The target was a bacterial RNA polymerase-binding regulatory protein of the Spx/MgsR family: MALTVYGIPTCGTCKKACQWLDSHGIAYSFVNTKLNPPNRETIADWVNTLGAKPMRNTSGQSYRALGDEKKTWTDDQWIDAFAADAMLLKRPLWVKDSQAVLVGFRASDDELKVALG

The starting binder was a nanobody: QVQLQESGGGLVQAGGSLRLSCVASGRTESINQRVWFRQAPGKERKFVAAIGKGSGFYAESVKGRFTISRDNAKNTVHLQMNSLKPEDTAVYYCHSFDSEKMREYWGKGTQVTVSS

In silico complex, binder last:
């Protein structure tokens, strides 16, 4: 099992996720999406697997700045938006064996155990 | 505060073997894992193998051919690469992440070239 966590170092949820992995002895790699934003092809693969809706960081300033046009955007338009501004991506995003499996982190680990299982 | 240094790269014919090493120095108390990545020319950097406190993990493309191991006395992680293929040609990077400080550490990389 090859596990990658995409996020940013200043994200509290990302820190909690990485510390959860450490406490469980689970090996992972961390990719800083602010410094190394994923390319459009990678984002398209994620959106095709997860859908754009769960991937949206709807609580951030970048999302609010998009205006009402975003309400009618297709997944392709969301792929373009994510590629232009990685801060629109909800984090952490979990990739297992090269496939996106989950977005976010909750203190209960039922969803995470299933996704990593 | 943590420095990672790779060694052991080189040129080898297909079917051959190489052993990479990654030595960690500095304040290593809160780094619990080591990861190998590789980057072929013109391609994205890709995961190869990782080792934590007990178990190692491998990319599907290297399972059964590569073995990651740890020498705690020397703060060193090794990647034994057997049955090498031309598609294994890449710069191999050692990586660690400190989740308490939220800091990444990268080595400079070591070139592995597998000729057909």
């Amino acid at each position: 099992m090859a596990l990658t966590v995409y996020g940013i170092p200043t994200c509290g949820t990302c820190k909690k996720a990485c510390q959860w992995l450490d406490s469980h002895g689970i090996a992972y790699s961390f990719v800083n999406t602010k410094l190394n934003p994923p390319n459009r092809e990678t984002i398209a693969d994620w959106v095709n697997t997860l859908g754009a809706k769960p991937m949206r960081n709807t609580s951030g300033q970048s999302y609010r700045a998009l205006g009402d046009e975003k309400k009618t955007w297709t997944d392709d338009q969301w792929i373009d938006a994510f590629a232009a501004d990685a801060m629109l991506l909800k984090r952490p995003l979990w990739v297992k064996d090269s496939q996106a499996v989950l977005v976010g982190f909750r203190a209960s680990d039922d969803e995470l155990k299933v996704a990593l299982g | 505060q943590v420095q990672l240094q790779e060694s052991g790269g080189g040129l080898v014919q297909a079917g051959g073997s190489l052993r990479l090493s990654c030595v960690a120095s500095g304040r290593t108390e809160s780094i619990n894992q080591r990861v190998w990545f590789r980057q072929a020319p013109g391609k994205e950097r890709k995961f190869v193998a990782a080792i934590g406190k007990g178990s190692g993990f491998y990319a599907e493309s290297v399972k059964g051919r590569f073995t990651i191991s740890r020498d705690n006395a020397k703060n060193t992680v090794h990647l034994q690469m057997n049955s090498l293929k031309p598609e294994d040609t890449a710069v191999y990077y050692c990586h660690s992440f400190d989740s308490e400080k939220m800091r990444e550490y990268w080595g400079k990389g070591t070139q592995v070239t597998v000729s057909s």

The site took in a target helix carrying Lys15, Cys18, Gln19 and Asp22, the loop before it at Pro9 to Cys11, and the stretch after it from Gly25 to Phe30, with the N-terminus alongside. Numbering runs sequentially along each chain, without an antibody scheme. Every structure and outcome we will discuss was computed, so treat each as a plausible prediction that no experiment has checked.

We begin with a change in each binding loop: Gln33 to Asn in CDR1, Phe57 to Asp in CDR2 and Ser99 to Ala in CDR3. Gln33 and Ser99 had hydrogen-bonded to target Asp22, Gln33 also to the Tyr28 backbone, while Phe57 lay against Met1 and Ala27. Set against the start, the variant was predicted to be far better, and it became the incumbent, the best design so far and the base for further changes. Asn33 now touched target Ala27, Asp57 kept Met1, and Ala99 met Cys18 and Gln19. That helical patch may have preferred a nonpolar partner, though no change could be credited alone.

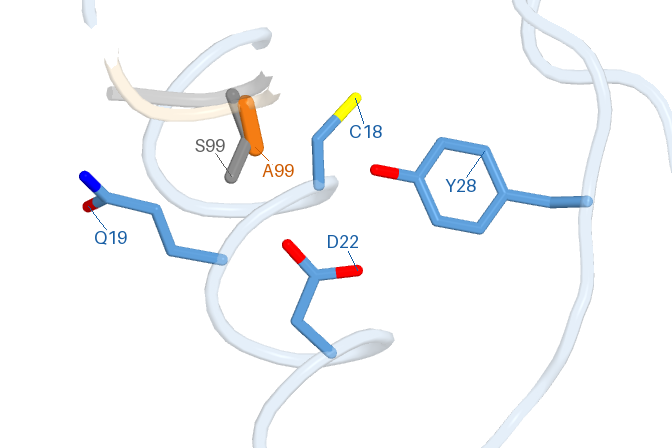
Ser99 to Ala, old side chain gray and new orange, with target Cys18, Gln19, Asp22 and Tyr28 in blue. In every panel, a dashed line is a polar contact in that particular model; a bond that most other predictions lack is treated as absent in the text.

Next came Asn33 to Lys and, in CDR3, Glu104 to Phe. Asn33 had rested on target Ala27, and Glu104 only grazed Phe30. With these changes, predicted affinity fell steeply. The model could not place the binder reliably, leaving no contacts to explain why.

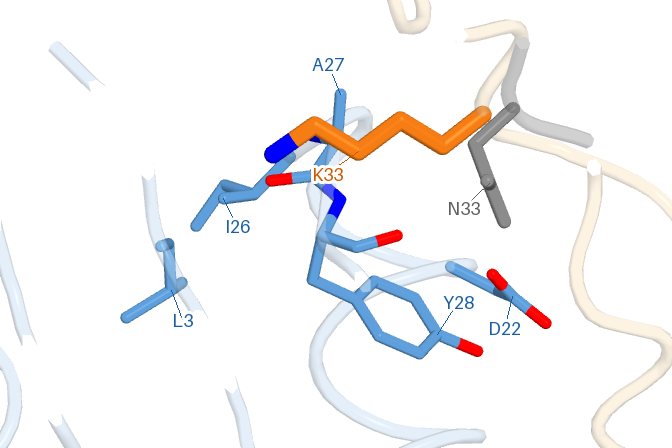
Asn33 to Lys, overlaid on the incumbent's pose, near target Asp22, Ala27 and Tyr28.

Another variant paired Asp57 to Ile with Phe97 to Glu. Asp57 had touched target Met1, while Phe97, in CDR3, lay against Cys18, Tyr28 and Phe30. With both in place, modelled binding was far weaker than for the incumbent. No convincing pose emerged. Burying a carboxylate among nonpolar side chains is costly, which made Glu97 the likelier culprit.

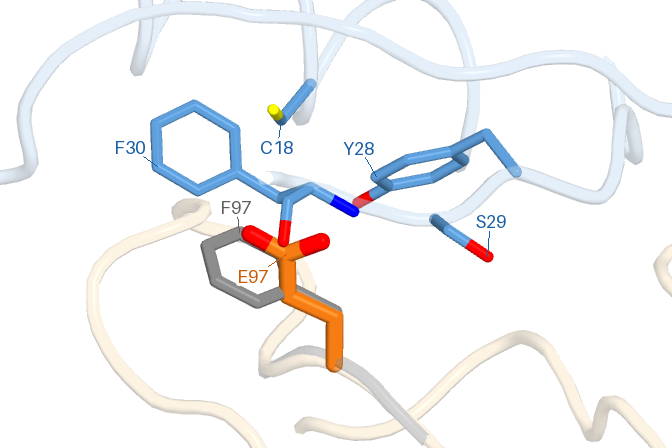
Phe97 to Glu, overlaid on the incumbent's pose, near target Cys18, Tyr28 and Phe30.

Ser55 to Thr added a methyl group to a CDR2 residue with no lasting target contact. There was reason to expect neither stronger nor weaker binding, so the incumbent stayed. Threonine found no steady partner either, which probably explained the indifference.

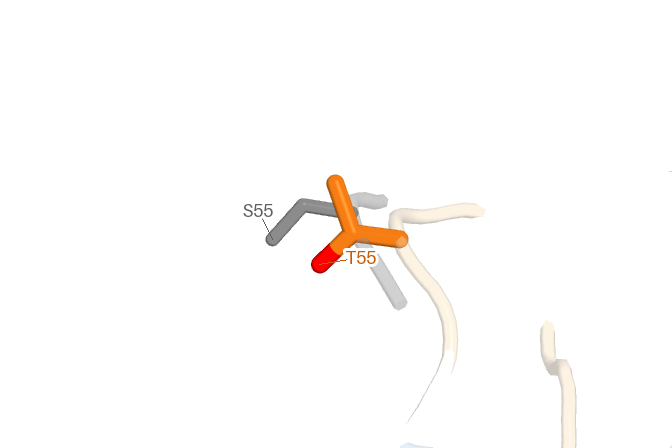
Ser55 to Thr, with no target residue close enough to draw.

Now consider Ala99 to Pro, where alanine had sat against target Cys18 and Gln19. In this variant the computed bond with the target was stronger, and it became the incumbent. Proline also reached target Lys15. Elsewhere, Asn33 gained a hydrogen bond to the target's Tyr28 backbone, framework Glu44 gained one to Asn39, and Phe47 met Ser29, while some contacts lapsed, including that of Phe97 with Tyr28. Proline's ring offers more nonpolar surface and restricts the backbone, so it may have seated CDR3 better on the helix.

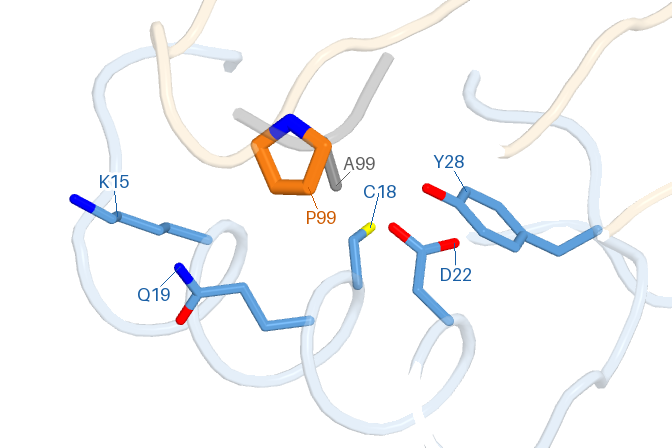
Ala99 to Pro beside target Lys15, Cys18 and Gln19.

Ser55 to Thr then returned alongside Phe97 to Leu. Ser55 now brushed target Ala27, and Phe97 pressed on Pro9, Cys18 and Phe30. Against the incumbent, the prediction was far worse. Leu97 kept Cys18 and Phe30 but traded Pro9 for Tyr28, and binder Met102 lost target Thr10 and Cys11. Since Thr55 had been harmless earlier, losing the broad aromatic ring was the probable cause.

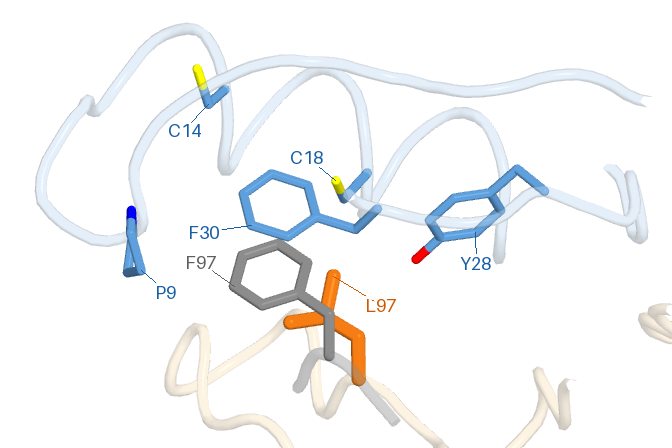
Phe97 to Leu among target Pro9, Cys18, Tyr28 and Phe30.

Lys53 to Leu removed a charge from CDR2, where lysine had only skimmed target Asp22 and Gly25. Here predicted affinity was preserved, and the incumbent remained. Leucine skimmed the same residues, and binder Asn32 gained a hydrogen bond to Asp22 without evident benefit. Position 53 seemed too peripheral to matter much.

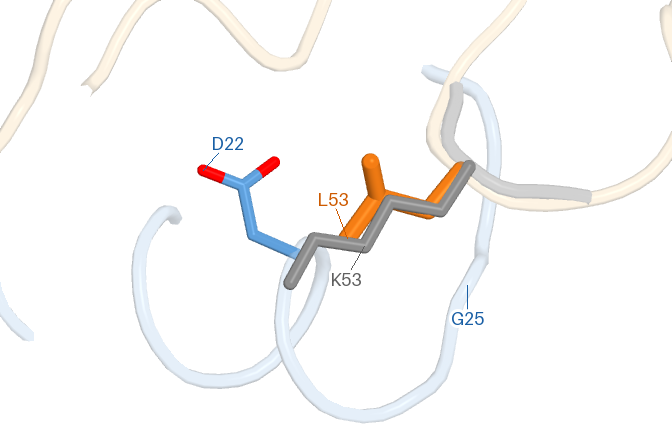
Lys53 to Leu near target Asp22 and Gly25.

Lys53 to Arg, at that same light contact, came with Met102 to Phe in CDR3. The methionine had lain along target Thr10, Cys11 and Lys15. With the pair in place, computed binding was weaker than for the incumbent. Arg53 stayed marginal, while Phe102 gained Pro9 and lost Cys11. A rigid ring may have followed this loop less well than flexible methionine, although arginine could not be excluded.

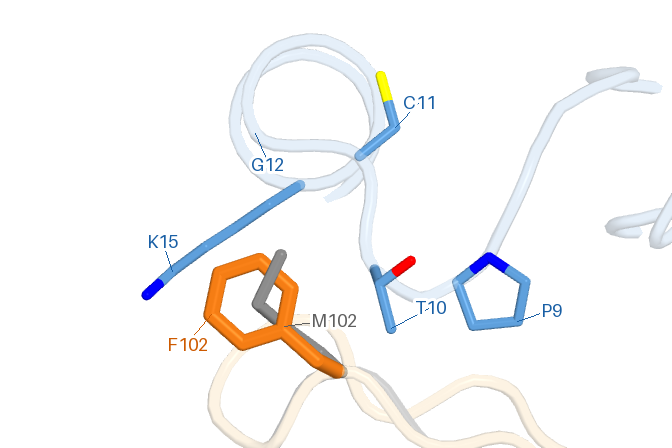
Met102 to Phe beside target Pro9, Thr10, Cys11 and Lys15.

Over in CDR1, the changes were Asn32 to Lys and Asn33 to Ser. Binder Asn32 had leaned on target Asp22, and Asn33 had hydrogen-bonded to the Tyr28 backbone. The model gave reason to expect far weaker binding. It found no dependable pose, so we can only guess that serine was too short to keep that bond.

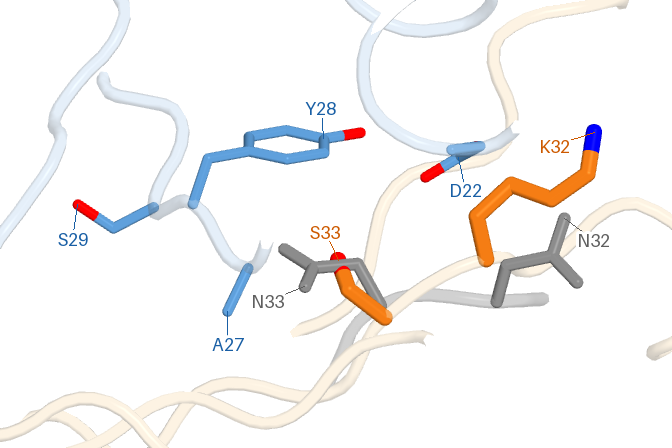
Asn32 to Lys and Asn33 to Ser, overlaid on the incumbent's pose, near target Asp22 and Tyr28.

Then came Pro99 to Ser with Glu100 to Thr. Proline had covered target Lys15, Cys18 and Gln19, and its CDR3 neighbour Glu100 had hydrogen-bonded to Gln19. In this variant the predicted bond with the target was far weaker than in the incumbent. Ser99 hydrogen-bonded to Asp22 and the Thr100 backbone to Lys15, but the framework contacts with target Asn39 and Ser29 disappeared. The binder apparently slid back toward its earlier seating, and the new hydrogen bonds did not compensate.

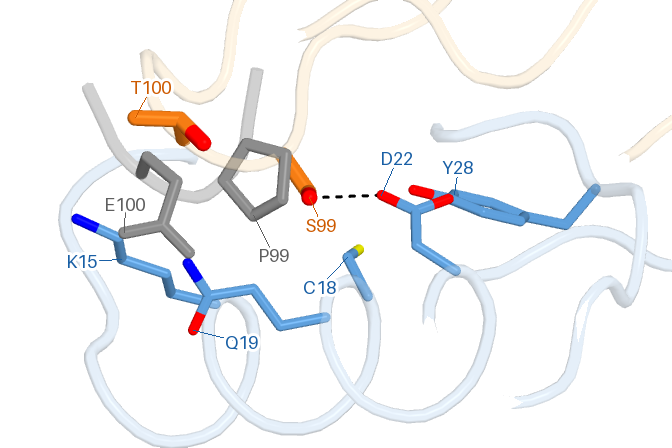
Pro99 to Ser and Glu100 to Thr beside target Lys15, Cys18, Gln19 and Asp22.

The next variant combined Asn32 to Asp with Ile51 to Phe and Gly52 to Gln. Binder Asn32 had touched target Asp22, while the two CDR2 residues just reached Ala27. Compared with the incumbent, it was predicted to be far worse. No trustworthy complex formed. Repulsion between the aspartates was one possible cause, and crowding in CDR2 another.

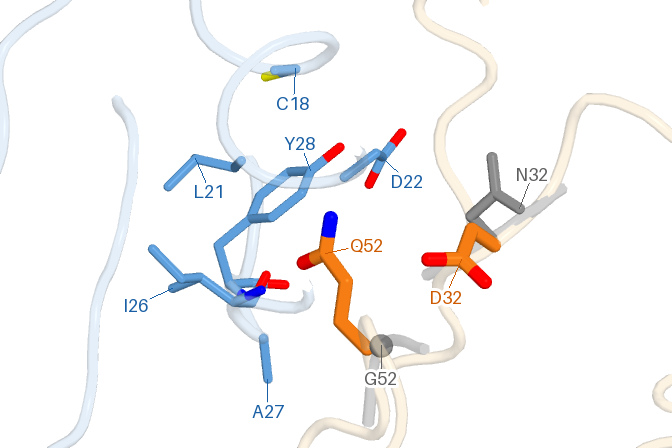
Gly52 to Gln and Asn32 to Asp, overlaid on the incumbent's pose, near target Asp22, Ala27 and Tyr28.

What about Val35 to Ile, Phe97 to Ile and Met102 to Leu? Val35, in CDR1, had touched target Ser29; Phe97 had touched Pro9, Cys18 and Phe30; and Met102 had touched Thr10, Cys11 and Lys15. Where these changes were made, modelled affinity dropped sharply. The binder had no settled placement. All the side chains remained hydrophobic, which suggested that their shape mattered too.

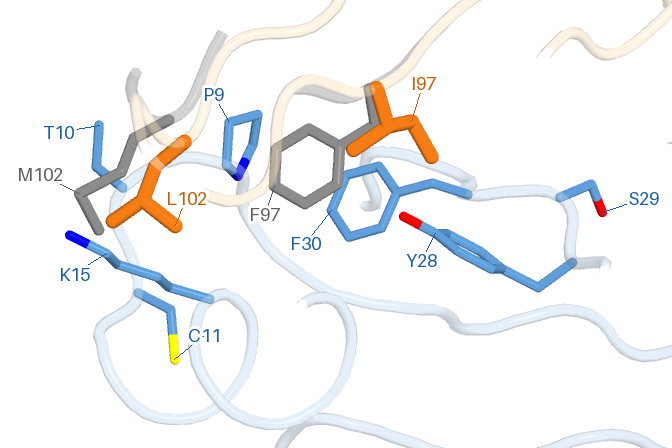
Phe97 to Ile and Met102 to Leu, overlaid on the incumbent's pose, near target Pro9, Cys11, Lys15 and Phe30.

Back in CDR2, we come to Gly54 to Arg and Gly56 to Thr. Gly54 had grazed target Gly25, and Gly56 had no steady partner. With both in place, predicted binding was stronger, and this variant became the incumbent. Arg54 nestled against Gly25, both it and Ser55 made backbone-to-backbone hydrogen bonds with that residue, and Ser55 also bonded to the target's Ala27 backbone. Thr56 only brushed Ala27, while Asp57 gained Ala2. Replacing flexible glycines may have steadied the loop for backbone pairing, though neither change was tested alone.

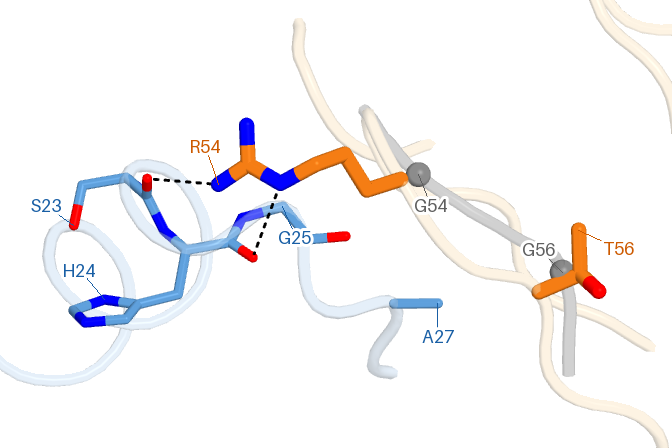
Gly54 to Arg and Gly56 to Thr near target Ser23, His24, Gly25 and Ala27.

Thr56 to Asn revisited that faint contact with target Ala27. There were grounds to expect about the same binding, and threonine was kept. Asparagine lightly touched Met1 and Ala27, so the choice between these side chains seemed to matter little.

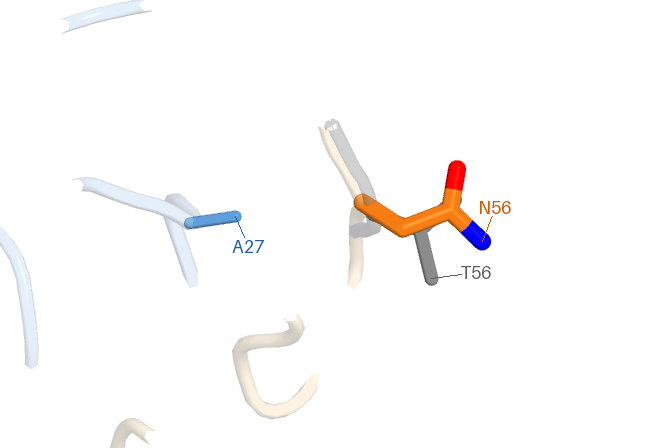
Thr56 to Asn near target Ala27.

Phe97 to Ile was then paired with Pro99 to Leu. The phenylalanine had contacted target Pro9, Cys18 and Phe30, and the proline Lys15, Cys18 and Gln19. In this variant the modelled bond was far weaker than in the incumbent. Ile97 kept only Phe30, Leu99 lay on Cys18 and Asp22, and binder Glu100 let go of Gln19. Probably neither branched side chain reproduced the fit of the ring it replaced.

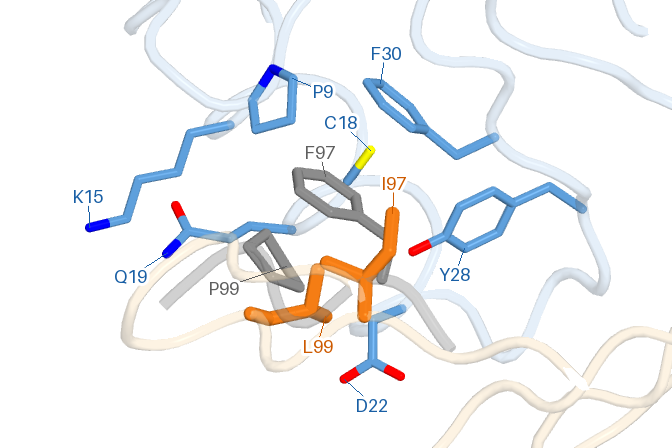
Phe97 to Ile and Pro99 to Leu among target Pro9, Cys18, Gln19, Asp22 and Phe30.

Asp57 to Met replaced a residue that touched target Met1, Ala2 and Ala27 and hydrogen-bonded to the Leu3 backbone. Against the incumbent, the prediction was about equivalent, and aspartate stayed. Methionine lost the hydrogen bond but spread across Ala2, Leu3 and Ala27 to Ser29, so packing plausibly made up the difference.

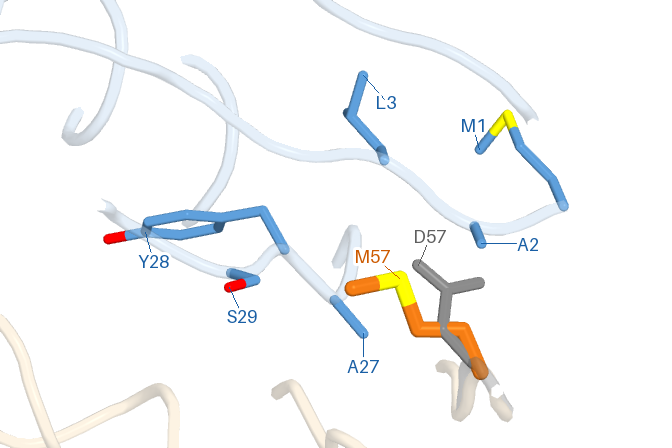
Asp57 to Met beside target Met1 to Leu3 and Ala27 to Ser29.

Another variant brought together Asn33 to Asp, Lys53 to Arg and Asp57 to Ser. Asn33 and Asp57 had bonded to the target backbone at Tyr28 and Leu3 respectively, while Lys53 skimmed Asp22 and Gly25. With these changes, predicted affinity plunged. Without a reliable pose the cause stayed open, though aspartate lacks the amide donor that Asn33 may have needed.

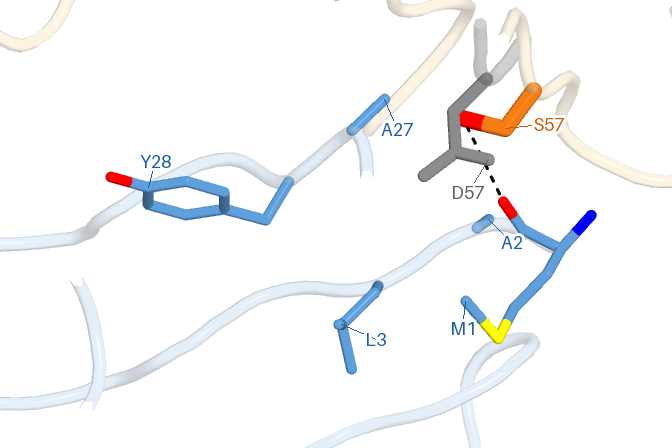
Asp57 to Ser, overlaid on the incumbent's pose, near target Met1, Ala2, Leu3 and Ala27.

The best design overall therefore carried Gln33 to Asn, Gly54 to Arg, Gly56 to Thr, Phe57 to Asp and Ser99 to Pro. Its interface was confidently modelled, and it was predicted to bind far better than the start.

Its sequence was: QVQLQESGGGLVQAGGSLRLSCVASGRTESINNRVWFRQAPGKERKFVAAIGKRSTDYAESVKGRFTISRDNAKNTVHLQMNSLKPEDTAVYYCHSFDPEKMREYWGKGTQVTVSS

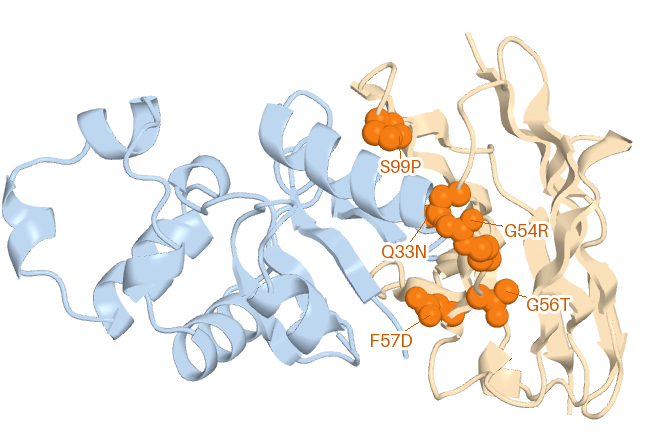
The whole final complex, target pale blue and binder pale orange, with side chains that differ from the start as orange spheres.

So what did this target want? In CDR3, the predictions favored specific nonpolar shapes: aromatic Phe97 against target Pro9, Cys18 and Phe30, compact Pro99 on the helix, and probably flexible Met102 along Thr10, Cys11 and Lys15. Around these, binder Glu100, Glu104 and Glu44 hydrogen-bonded to the target's Gln19, Asn32 and Asn39. The predictions also favored hydrogen bonds to the target's backbone, from a small amide at binder position 33 and from a CDR2 with glycines 54 and 56 replaced. Positions 53, 55, 56 and 57 each tolerated an alternative side chain.

They argued against trading Phe97 for a charged or aliphatic residue, giving up Pro99, or disturbing binder Asn32 and Asn33, with the caution that each of those warnings came from changes made in combination.